Reshaping a minibinder against a TIGR04376 family protein

The starting design is a 92-residue minibinder that lays its second and third helices against a helical face of its target, a TIGR04376 family protein from Geminocystaceae. Every structure and binding effect described here comes from calculation, not from experiment.

Target sequence: MGIFEDFSNFLESRLEEFLQSNPHLNLTIIAQELNTQKQDTTRLISSLELELKKIENDILNLGKEIQTWHKRIEKAKTAGRLDLATEAENRQSLLLNQGNLLWQKMEQNKQKIVKNKQLLISLETKQQEVNLKIAQLKAKEQNTDYSHTQNNQSSSSSYNSTDDLETKFHQWEIEQELQEMKNNLK

Starting binder: SESSEREVEEIIKEITKKIEELERRFERLKERLSGSEEGKKKLQKAIIFGLFLFLSQVEEALEELGVPEDAREIVREFVFDELMELSPEFVS

Co-folded model of the target and the binder:
Amino acid sequence: MGIFEDFSNFLESRLEEFLQSNPHLNLTIIAQELNTQKQDTTRLISSLELELKKIENDILNLGKEIQTWHKRIEKAKTAGRLDLATEAENRQSLLLNQGNLLWQKMEQNKQKIVKNKQLLISLETKQQEVNLKIAQLKAKEQNTDYSHTQNNQSSSSSYNSTDDLETKFHQWEIEQELQEMKNNLK
Amino acid sequence: SESSEREVEEIIKEITKKIEELERRFERLKERLSGSEEGKKKLQKAIIFGLFLFLSQVEEALEELGVPEDAREIVREFVFDELMELSPEFVS
């Protein structure tokens, strides 16, 4: 199970716990937390991309040095100076060890970038879901106020005094079902 | 421009063919060398040398073709990404 899956499950569990414990709370606080995490993730991605450019430059410079020593090895062998060729081969071997570490560092850095870009997509998706739910709750509150002003009643007029609460629980129940479907996709 | 984009795409197609050749060479080296700890160390060094040799050949080819630095950067990023895909099994 990847770090990406663990983080998504953590966010949904926190949202679920929050909604069950405090069904009357405004989702705006949750949206602010998601925006903060989105900003932090964006800054980390930018930092990793700058580090990647430095690693790439280090690889290019090391490659020039490795090729220089390769040419020296060939010249020494052609000239019959096997003593110099052996010393140059030892130097090239050390540079190749450094190169291996740089390639590993580049790979690790790229994997971190990919994982954090996937996390950013998940945060954006969740933020859109929360913002949509906030907008739906605001629209239903406005319709309720409008209905009270005009004495018009919705199709569930027998529950007029509980329309706002029933709407909030209906929206919350839809979110619960979506959470259960995500959990059951195993 | 579109002319520059086509030139980069053609260069990337040629580089892709060369990367496929490099991958086949690495597989042959793996078959020859993977039986012992000393063979694995030689394989690792040969693969790293091959990656750097390939990178040097690409840089030299881009210079000979007179490719502008902006386009060279695009090609380098492609090459780094592709070479990293070759290296995970061979470098670890």
């Amino acid at each position: 199970m990847g770090i990406f899956e663990d983080f998504s499950n953590f966010l949904e569990s926190r949202l679920e716990e929050f909604l069950q414990s405090n069904p009357h709370l405004n989702l705006t606080i949750i949206a602010q937390e998601l925006n903060t995490q989105k900003q932090d993730t964006t800054r980390l991605i930018s930092s990793l991309e700058l580090e990647l450019k430095k690693i790439e430059n280090d690889i290019l410079n090391l490659g020039k040095e490795i090729q220089t020593w390769h040419k020296r090895i060939e010249k020494a062998k052609t000239a019959g100076r096997l003593d110099l060729a052996t010393e140059a081969e030892n130097r090239q071997s050390l540079l190749l060890n450094q190169g291996n570490l740089l390639w590993q560092k580049m790979e690790q850095n790229k994997q971190k970038i990919v994982k954090n870009k996937q996390l950013l997509i998940s945060l954006e998706t969740k933020q859109q879901e929360v913002n949509l739910k906030i907008a739906q709750l605001k629209a239903k509150e406005q319709n309720t106020d409008y209905s009270h002003t005009q004495n018009n009643q919705s199709s569930s007029s027998s529950y007029n005094s509980t329309d706002d609460l029933e709407t909030k629980f209906h929206q919350w129940e839809i979110e619960q079902e979506l959470q259960e479907m995500k959990n059951n996709l195993k | 421009s579109e002319s520059s984009e086509r030139e980069v795409e053609e260069i990337i197609k040629e580089i892709t063919k060369k990367i496929e050749e490099l991958e086949r060479r690495f597989e042959r080296l793996k078959e020859r060398l993977s039986g012992s700890e000393e063979g694995k160390k030689k394989l690792q060094k040969a693969i790293i040398f091959g990656l750097f040799l390939f990178l040097s050949q690409v840089e030299e080819a881009l210079e000979e073709l007179g490719v502008p630095e902006d386009a060279r950067e695009i090609v380098r990023e492609f090459v780094f990404d592709e070479l990293m895909e070759l290296s995970p099994e061979f470098v670890s």

From helix 2, the binder's I48, F49, L51, F52 and L55 meet a largely nonpolar stretch of the target that includes I59, L60, I66, L96 and W103. Helix 3 adds F80, L83 and M84, while its E77 and D81 form salt bridges with the target's K53 and K110. Each round makes substitutions in the working design, the best so far, and is compared with it.

What does L55V+L83I do to two binder leucines, which rest on the target's L60 and W103 respectively? Predicted binding is reduced, and the variant has no reliable pose. Both replacements branch close to the backbone, which may suit these helices less well, though their effects cannot be separated.

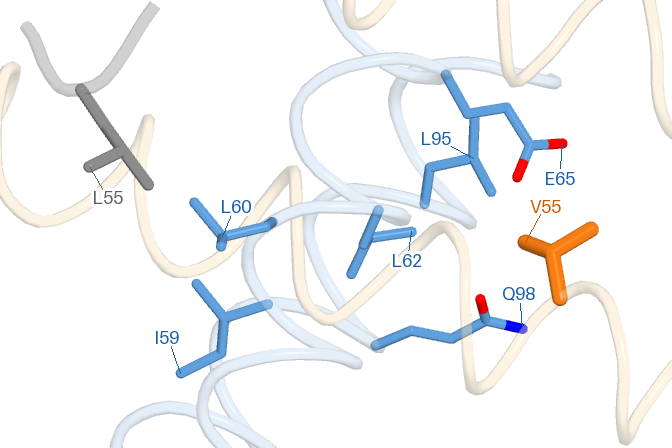
L55V overlaid on the earlier pose near target I59, L60 and L62, with the old side chain gray, the new one orange and target residues blue. In every panel, a dashed line is a polar contact in that particular model; the text goes by what most predictions agree on, which may be fewer bonds.

How does F80N+D81H fare, given that the binder's F80 covers target E56, I59, L60, W103 and M106, and D81 pairs with target K110? Predicted affinity is much lower. No dependable pose emerges, plausibly because a broad nonpolar contact and a charge pair go at once.

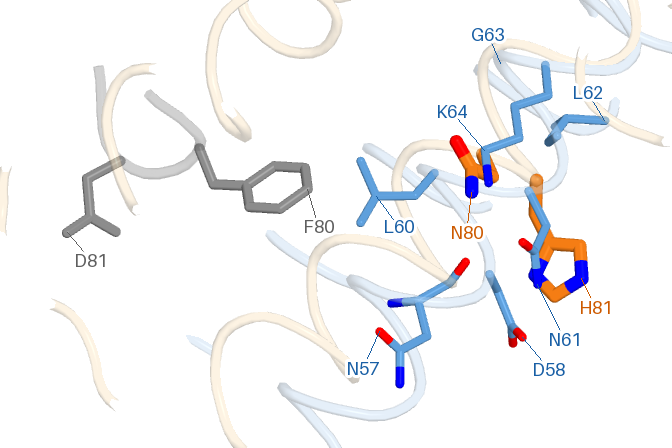
F80N+D81H overlaid on the earlier pose near target N57, L60 and N61.

What about Q44R+L83N, where the binder's Q44 only grazes target N100 and L83 lies against target W103? The calculation strongly disfavors it and cannot place it with confidence. Asparagine is probably a poor partner for a tryptophan ring, but the arginine may share the blame.

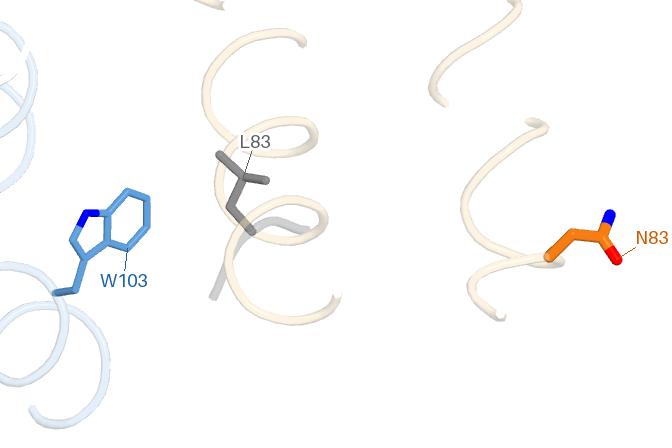
L83N overlaid on the earlier pose beside target W103.

The binder's F52 nestles among target I59, L62, G63, I66, G99 and W103, while its E59 just brushes target L60. What happens with F52Y+E59K? It is predicted to bind far worse, with no settled pose. Tyrosine's hydroxyl may find neither room nor a partner in that nonpolar hollow, although the charge reversal could also matter.

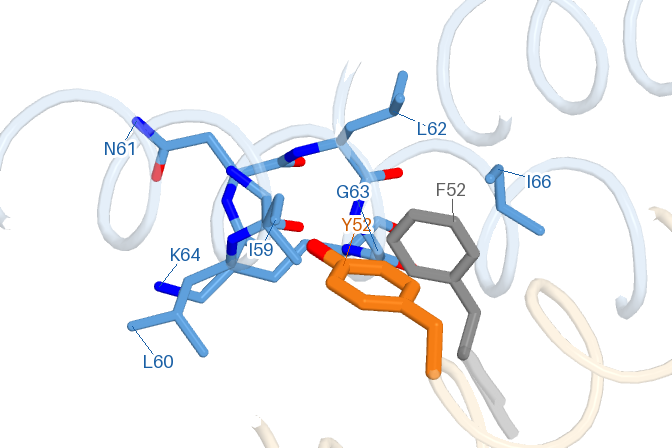
F52Y overlaid on the earlier pose near target I59, L62, G63 and I66.

What does F49R do alone, replacing a binder ring that touches target I66, H70 and L96? It underperforms badly in silico, and its placement is uncertain. In this design, the ring seems to supply packing that a flexible, charged side chain cannot make up for.

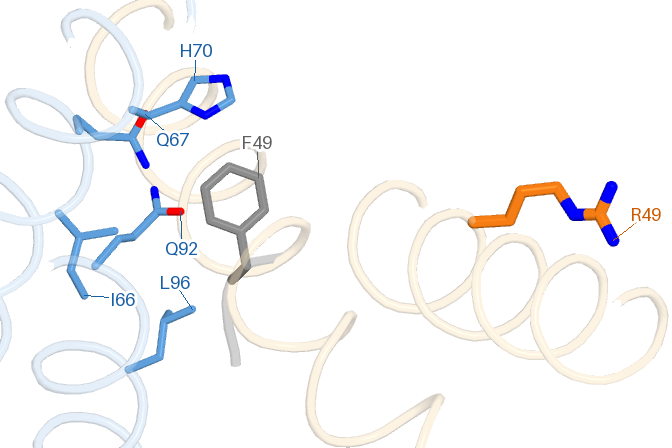
F49R overlaid on the earlier pose near target I66, H70, Q92 and L96.

And Q44Y+F49Y+E59I+L83I, which changes the binder's faint contacts with target N100 and L60, the ring on I66, H70 and L96, and a leucine on W103? Predicted binding is greatly reduced. With four substitutions and no trustworthy pose, the cause stays unclear.

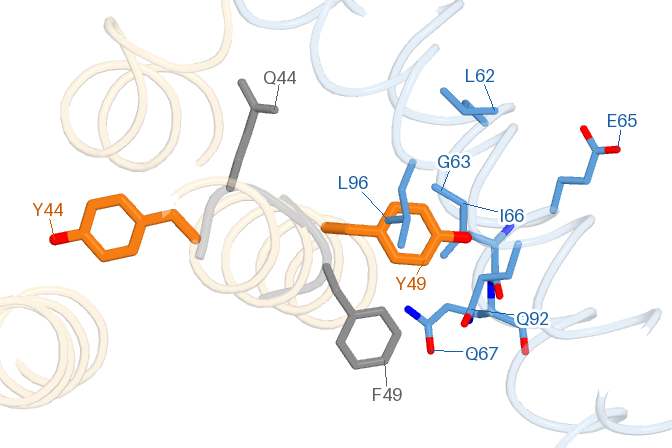
F49Y and Q44Y overlaid on the earlier pose near target I66, Q67, Q92 and L96.

How does F52Y+F80L do, altering both binder phenylalanines that touch target I59 and W103? Predicted affinity is lower, and again the pose is unresolved. A buried hydroxyl, the smaller reach of leucine, or both could be responsible.

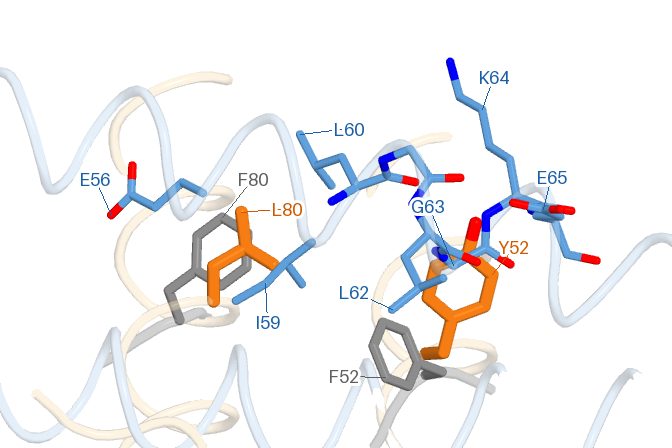
F52Y+F80L overlaid on the earlier pose near target E56, I59, L60 and G63.

The binder's K45 hydrogen-bonds to target S93, and its loop residue S87 has no lasting contact. What comes of K45Q+S87H? Predicted binding is greatly improved, and this becomes the working design. Q45 hydrogen-bonds to the target's S93, including its backbone, and to N97, while lying against S93 and L96. H87 hydrogen-bonds to target N100 and leans on W103. Glutamine's amide can both donate and accept hydrogen bonds, and histidine offers a ring with polar nitrogens, so either or both could explain the gain.

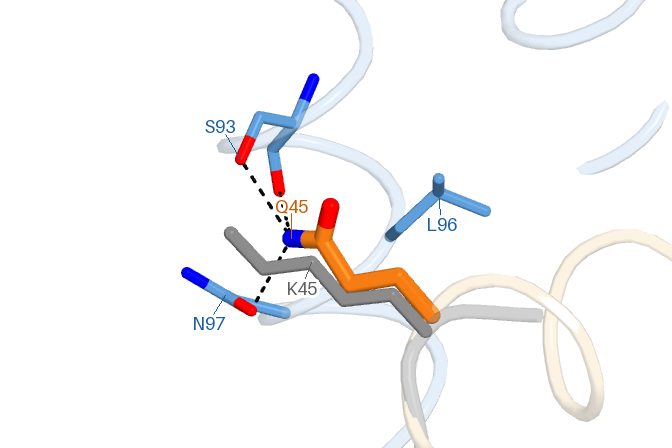
K45Q with target S93, L96 and N97.

What follows from Q45E+L55I, which changes that glutamine at target S93, L96 and N97, along with the leucine on target L60? The variant is predicted to bind much worse. E45 keeps only a hydrogen bond to S93, and the binder's I55 touches W103 instead of L60. A charged glutamate cannot donate hydrogen bonds, which likely explains the thinner network, though the shifted packing may cost something too.

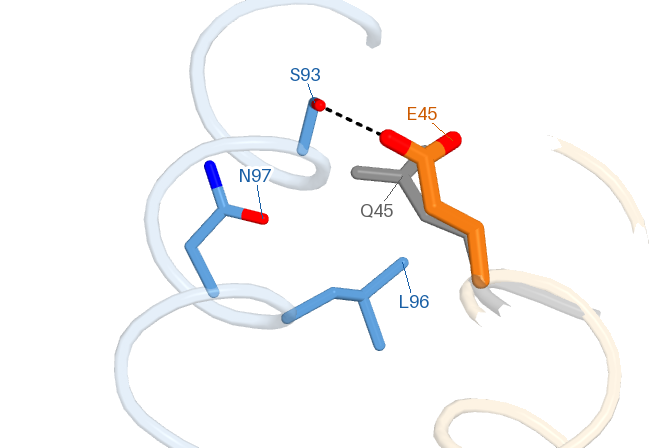
Q45E with target S93, L96 and N97.

The binder's M84 now lies on target M106, E107 and K110, while its S92 makes no consistent contact. What does M84K+S92Y bring? Predicted binding is essentially unchanged, so the working design stays. K84 only skims target W103 and E107, and Y92 finds no regular partner. New contacts from binder Q44, I48 and L53 to target N100, G99 and Q67 may offset the lost methionine packing.

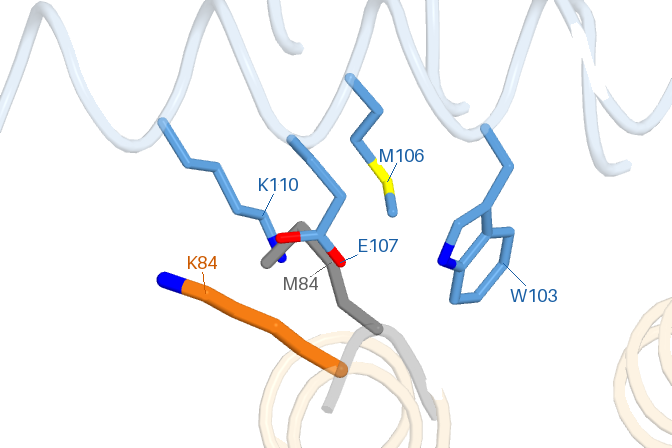
M84K with target W103, M106, E107 and K110.

What about L51M, at another binder leucine resting on target W103? Predicted affinity is higher, and the substitution is carried forward. M51 touches the same tryptophan, and the binder's Q44 now settles against target N100. The contacts change little, but methionine's flexible, sulfur-bearing chain may fit the ring better.

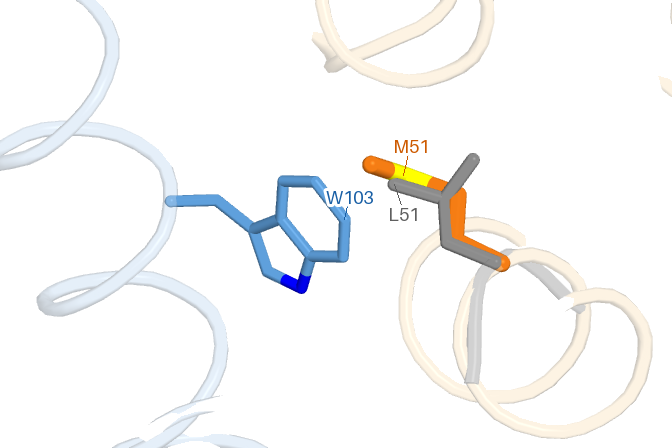
L51M beside target W103.

How does F49R+E60D fare, replacing the ring on target I66, H70 and L96 and shortening a binder glutamate with no stable contact? It performs about the same in silico and is not kept. R49 hydrogen-bonds to target Q92 and still touches L96, while D60 hydrogen-bonds to target Q67. The binder's L53 reaches H70 and its S56 bonds to the backbone of G63, though H87 loses a contact with target Q104. The earlier cost of F49R evidently depends on context, and either D60 or the substitutions adopted since may compensate.

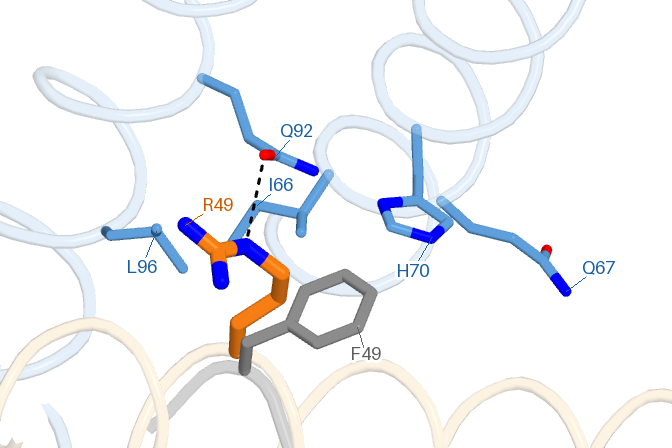
F49R with target I66, Q67, H70, Q92 and L96.

What happens with L55G+D81E, at the binder's contact with target L60 and its salt bridge to target K110? The calculation disfavors it heavily. E81 keeps the bridge, but G55 has no lasting contact, and binder Q44 and H87 lose their packing on target N100 and Q104. Glycine is the likelier culprit, since it removes a nonpolar side chain and tends to loosen helices.

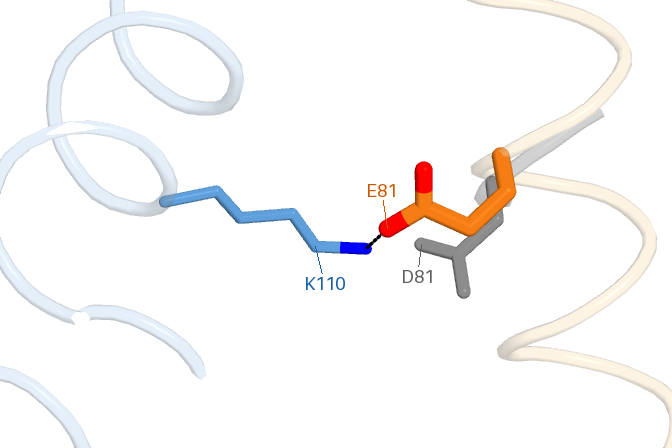
D81E beside target K110.

What of F49R+F54L+S56A+E60D, which revisits the ring on target I66, H70 and L96, changes the serine against target Q67, and swaps two residues without regular contacts? It outperforms the working design in silico and replaces it. R49 and D60 again hydrogen-bond to target Q92 and Q67, A56 rests on Q67, and L54 stays out of contact. The binder's L53 gains target Q67 and H70, and L55 gains I59, while Q44, M84 and H87 lose packing on N100, K110 and Q104. Since F49R+E60D was neutral, the gain appears to need F54L, S56A or both, perhaps through a steadier or better seated helix 2.

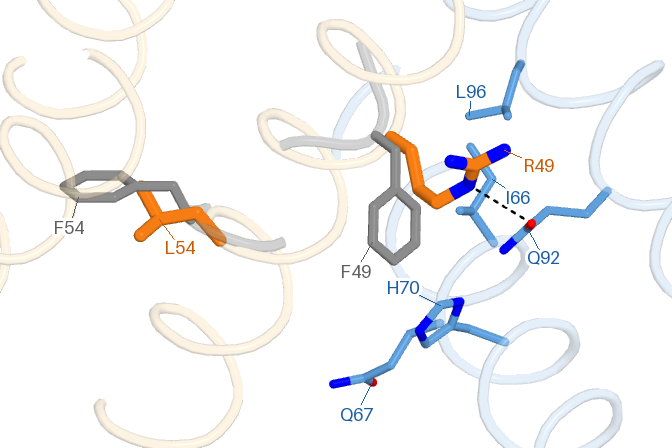
F49R and F54L with target I66, Q67, H70, Q92 and L96.

What does D81E do by itself to the binder's pairing with target K110? Predicted binding is about unchanged, and D81 stays. The longer glutamate makes the same salt bridge, suggesting that either acid serves. This also points toward L55G as the source of the earlier loss, although the background differs.

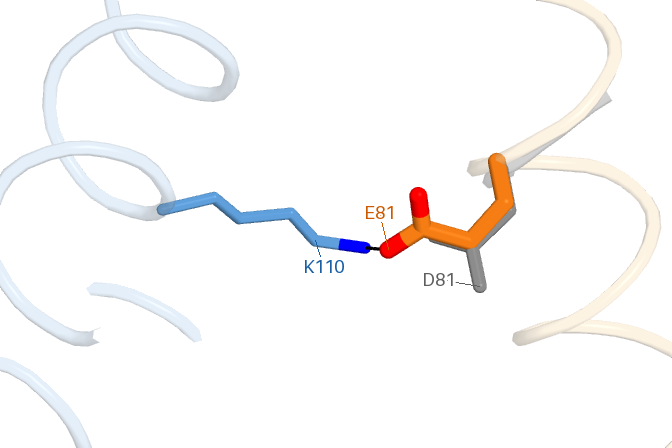
D81E with target K110.

How does I48L+F52M+L55F+A56L do, recasting the helix 2 residues on target L96 and N100, in the hollow around G63, on I59 and L60, and on Q67? It is predicted to bind worse. L48 keeps the same partners, M52 loses target G63, F55 adds W103, and the binder's L56 adds K64. Binder E69 pairs with target K53, and F80 reaches E107 and K110. However, Q45 loses its hydrogen bonds to N97 and the S93 backbone, and D60 loses its bond to Q67. The bulkier residues may shift the helix enough to trade precise polar contacts for less useful packing.

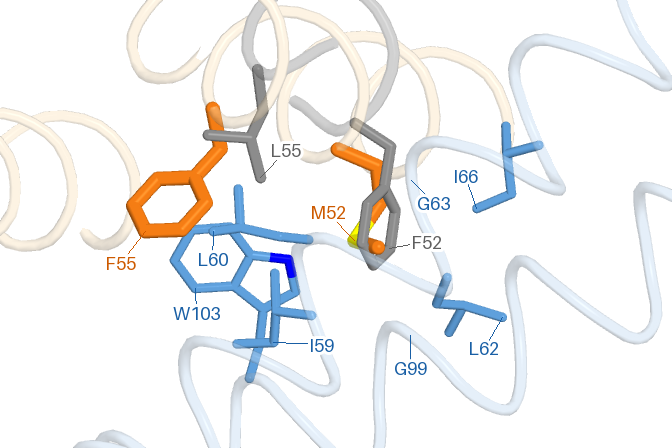
F52M and L55F with target I59, L60, G63, I66 and W103.

And Q45Y+L53M+A56R+E89Y, which changes the glutamine at target S93, L96 and N97, two residues on target Q67 (L53 also meeting H70), and a loop glutamate barely reaching target Q104? Predicted affinity is far lower, with no credible pose. Losing the amide and crowding Q67 are both plausible causes, but neither is isolated.

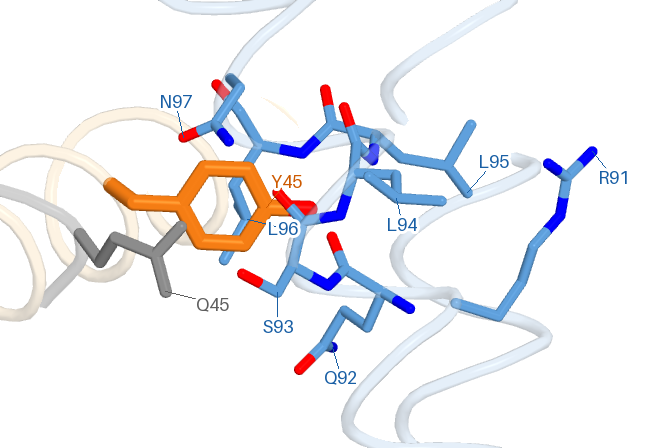
Q45Y overlaid on the earlier pose near target S93, L96 and N97.

The best design overall therefore carries K45Q+F49R+L51M+F54L+S56A+E60D+S87H. It is predicted to bind far better than the start, and its modelled interface is confident.

Final binder: SESSEREVEEIIKEITKKIEELERRFERLKERLSGSEEGKKKLQQAIIRGMFLLLAQVEDALEELGVPEDAREIVREFVFDELMELHPEFVS

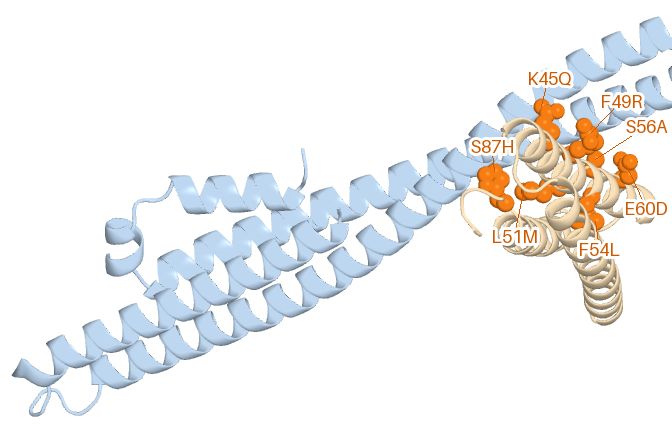
The final complex, with the target pale blue, the binder pale orange and side chains that differ from the start as orange spheres.

The predictions favor a nonpolar center on this target. Binder F52 fills the hollow around target G63 and I66, F80 and L55 cover I59 and L60, and I48 lies on L96. Target W103 is also flanked by binder M51, L83, M84 and H87, with methionine preferred over leucine at 51. Every variant that changed binder position 52, 55, 80 or 83 was disfavored, though always with other substitutions present.

Around that center, the calculations favor well-matched polar groups: glutamine at binder position 45 for target S93 and N97, adopted together with histidine at 87 for N100, and either acid at 81 for K110. Arginine at 49, reaching target Q92, is tolerated in the later designs with aspartate at 60 bonding to Q67, but not alone in the starting design. On the same computed evidence, the things to avoid are polar side chains in the center, glycine or early-branching residues at 55, loss of the amide at 45, and bulky residues at 56.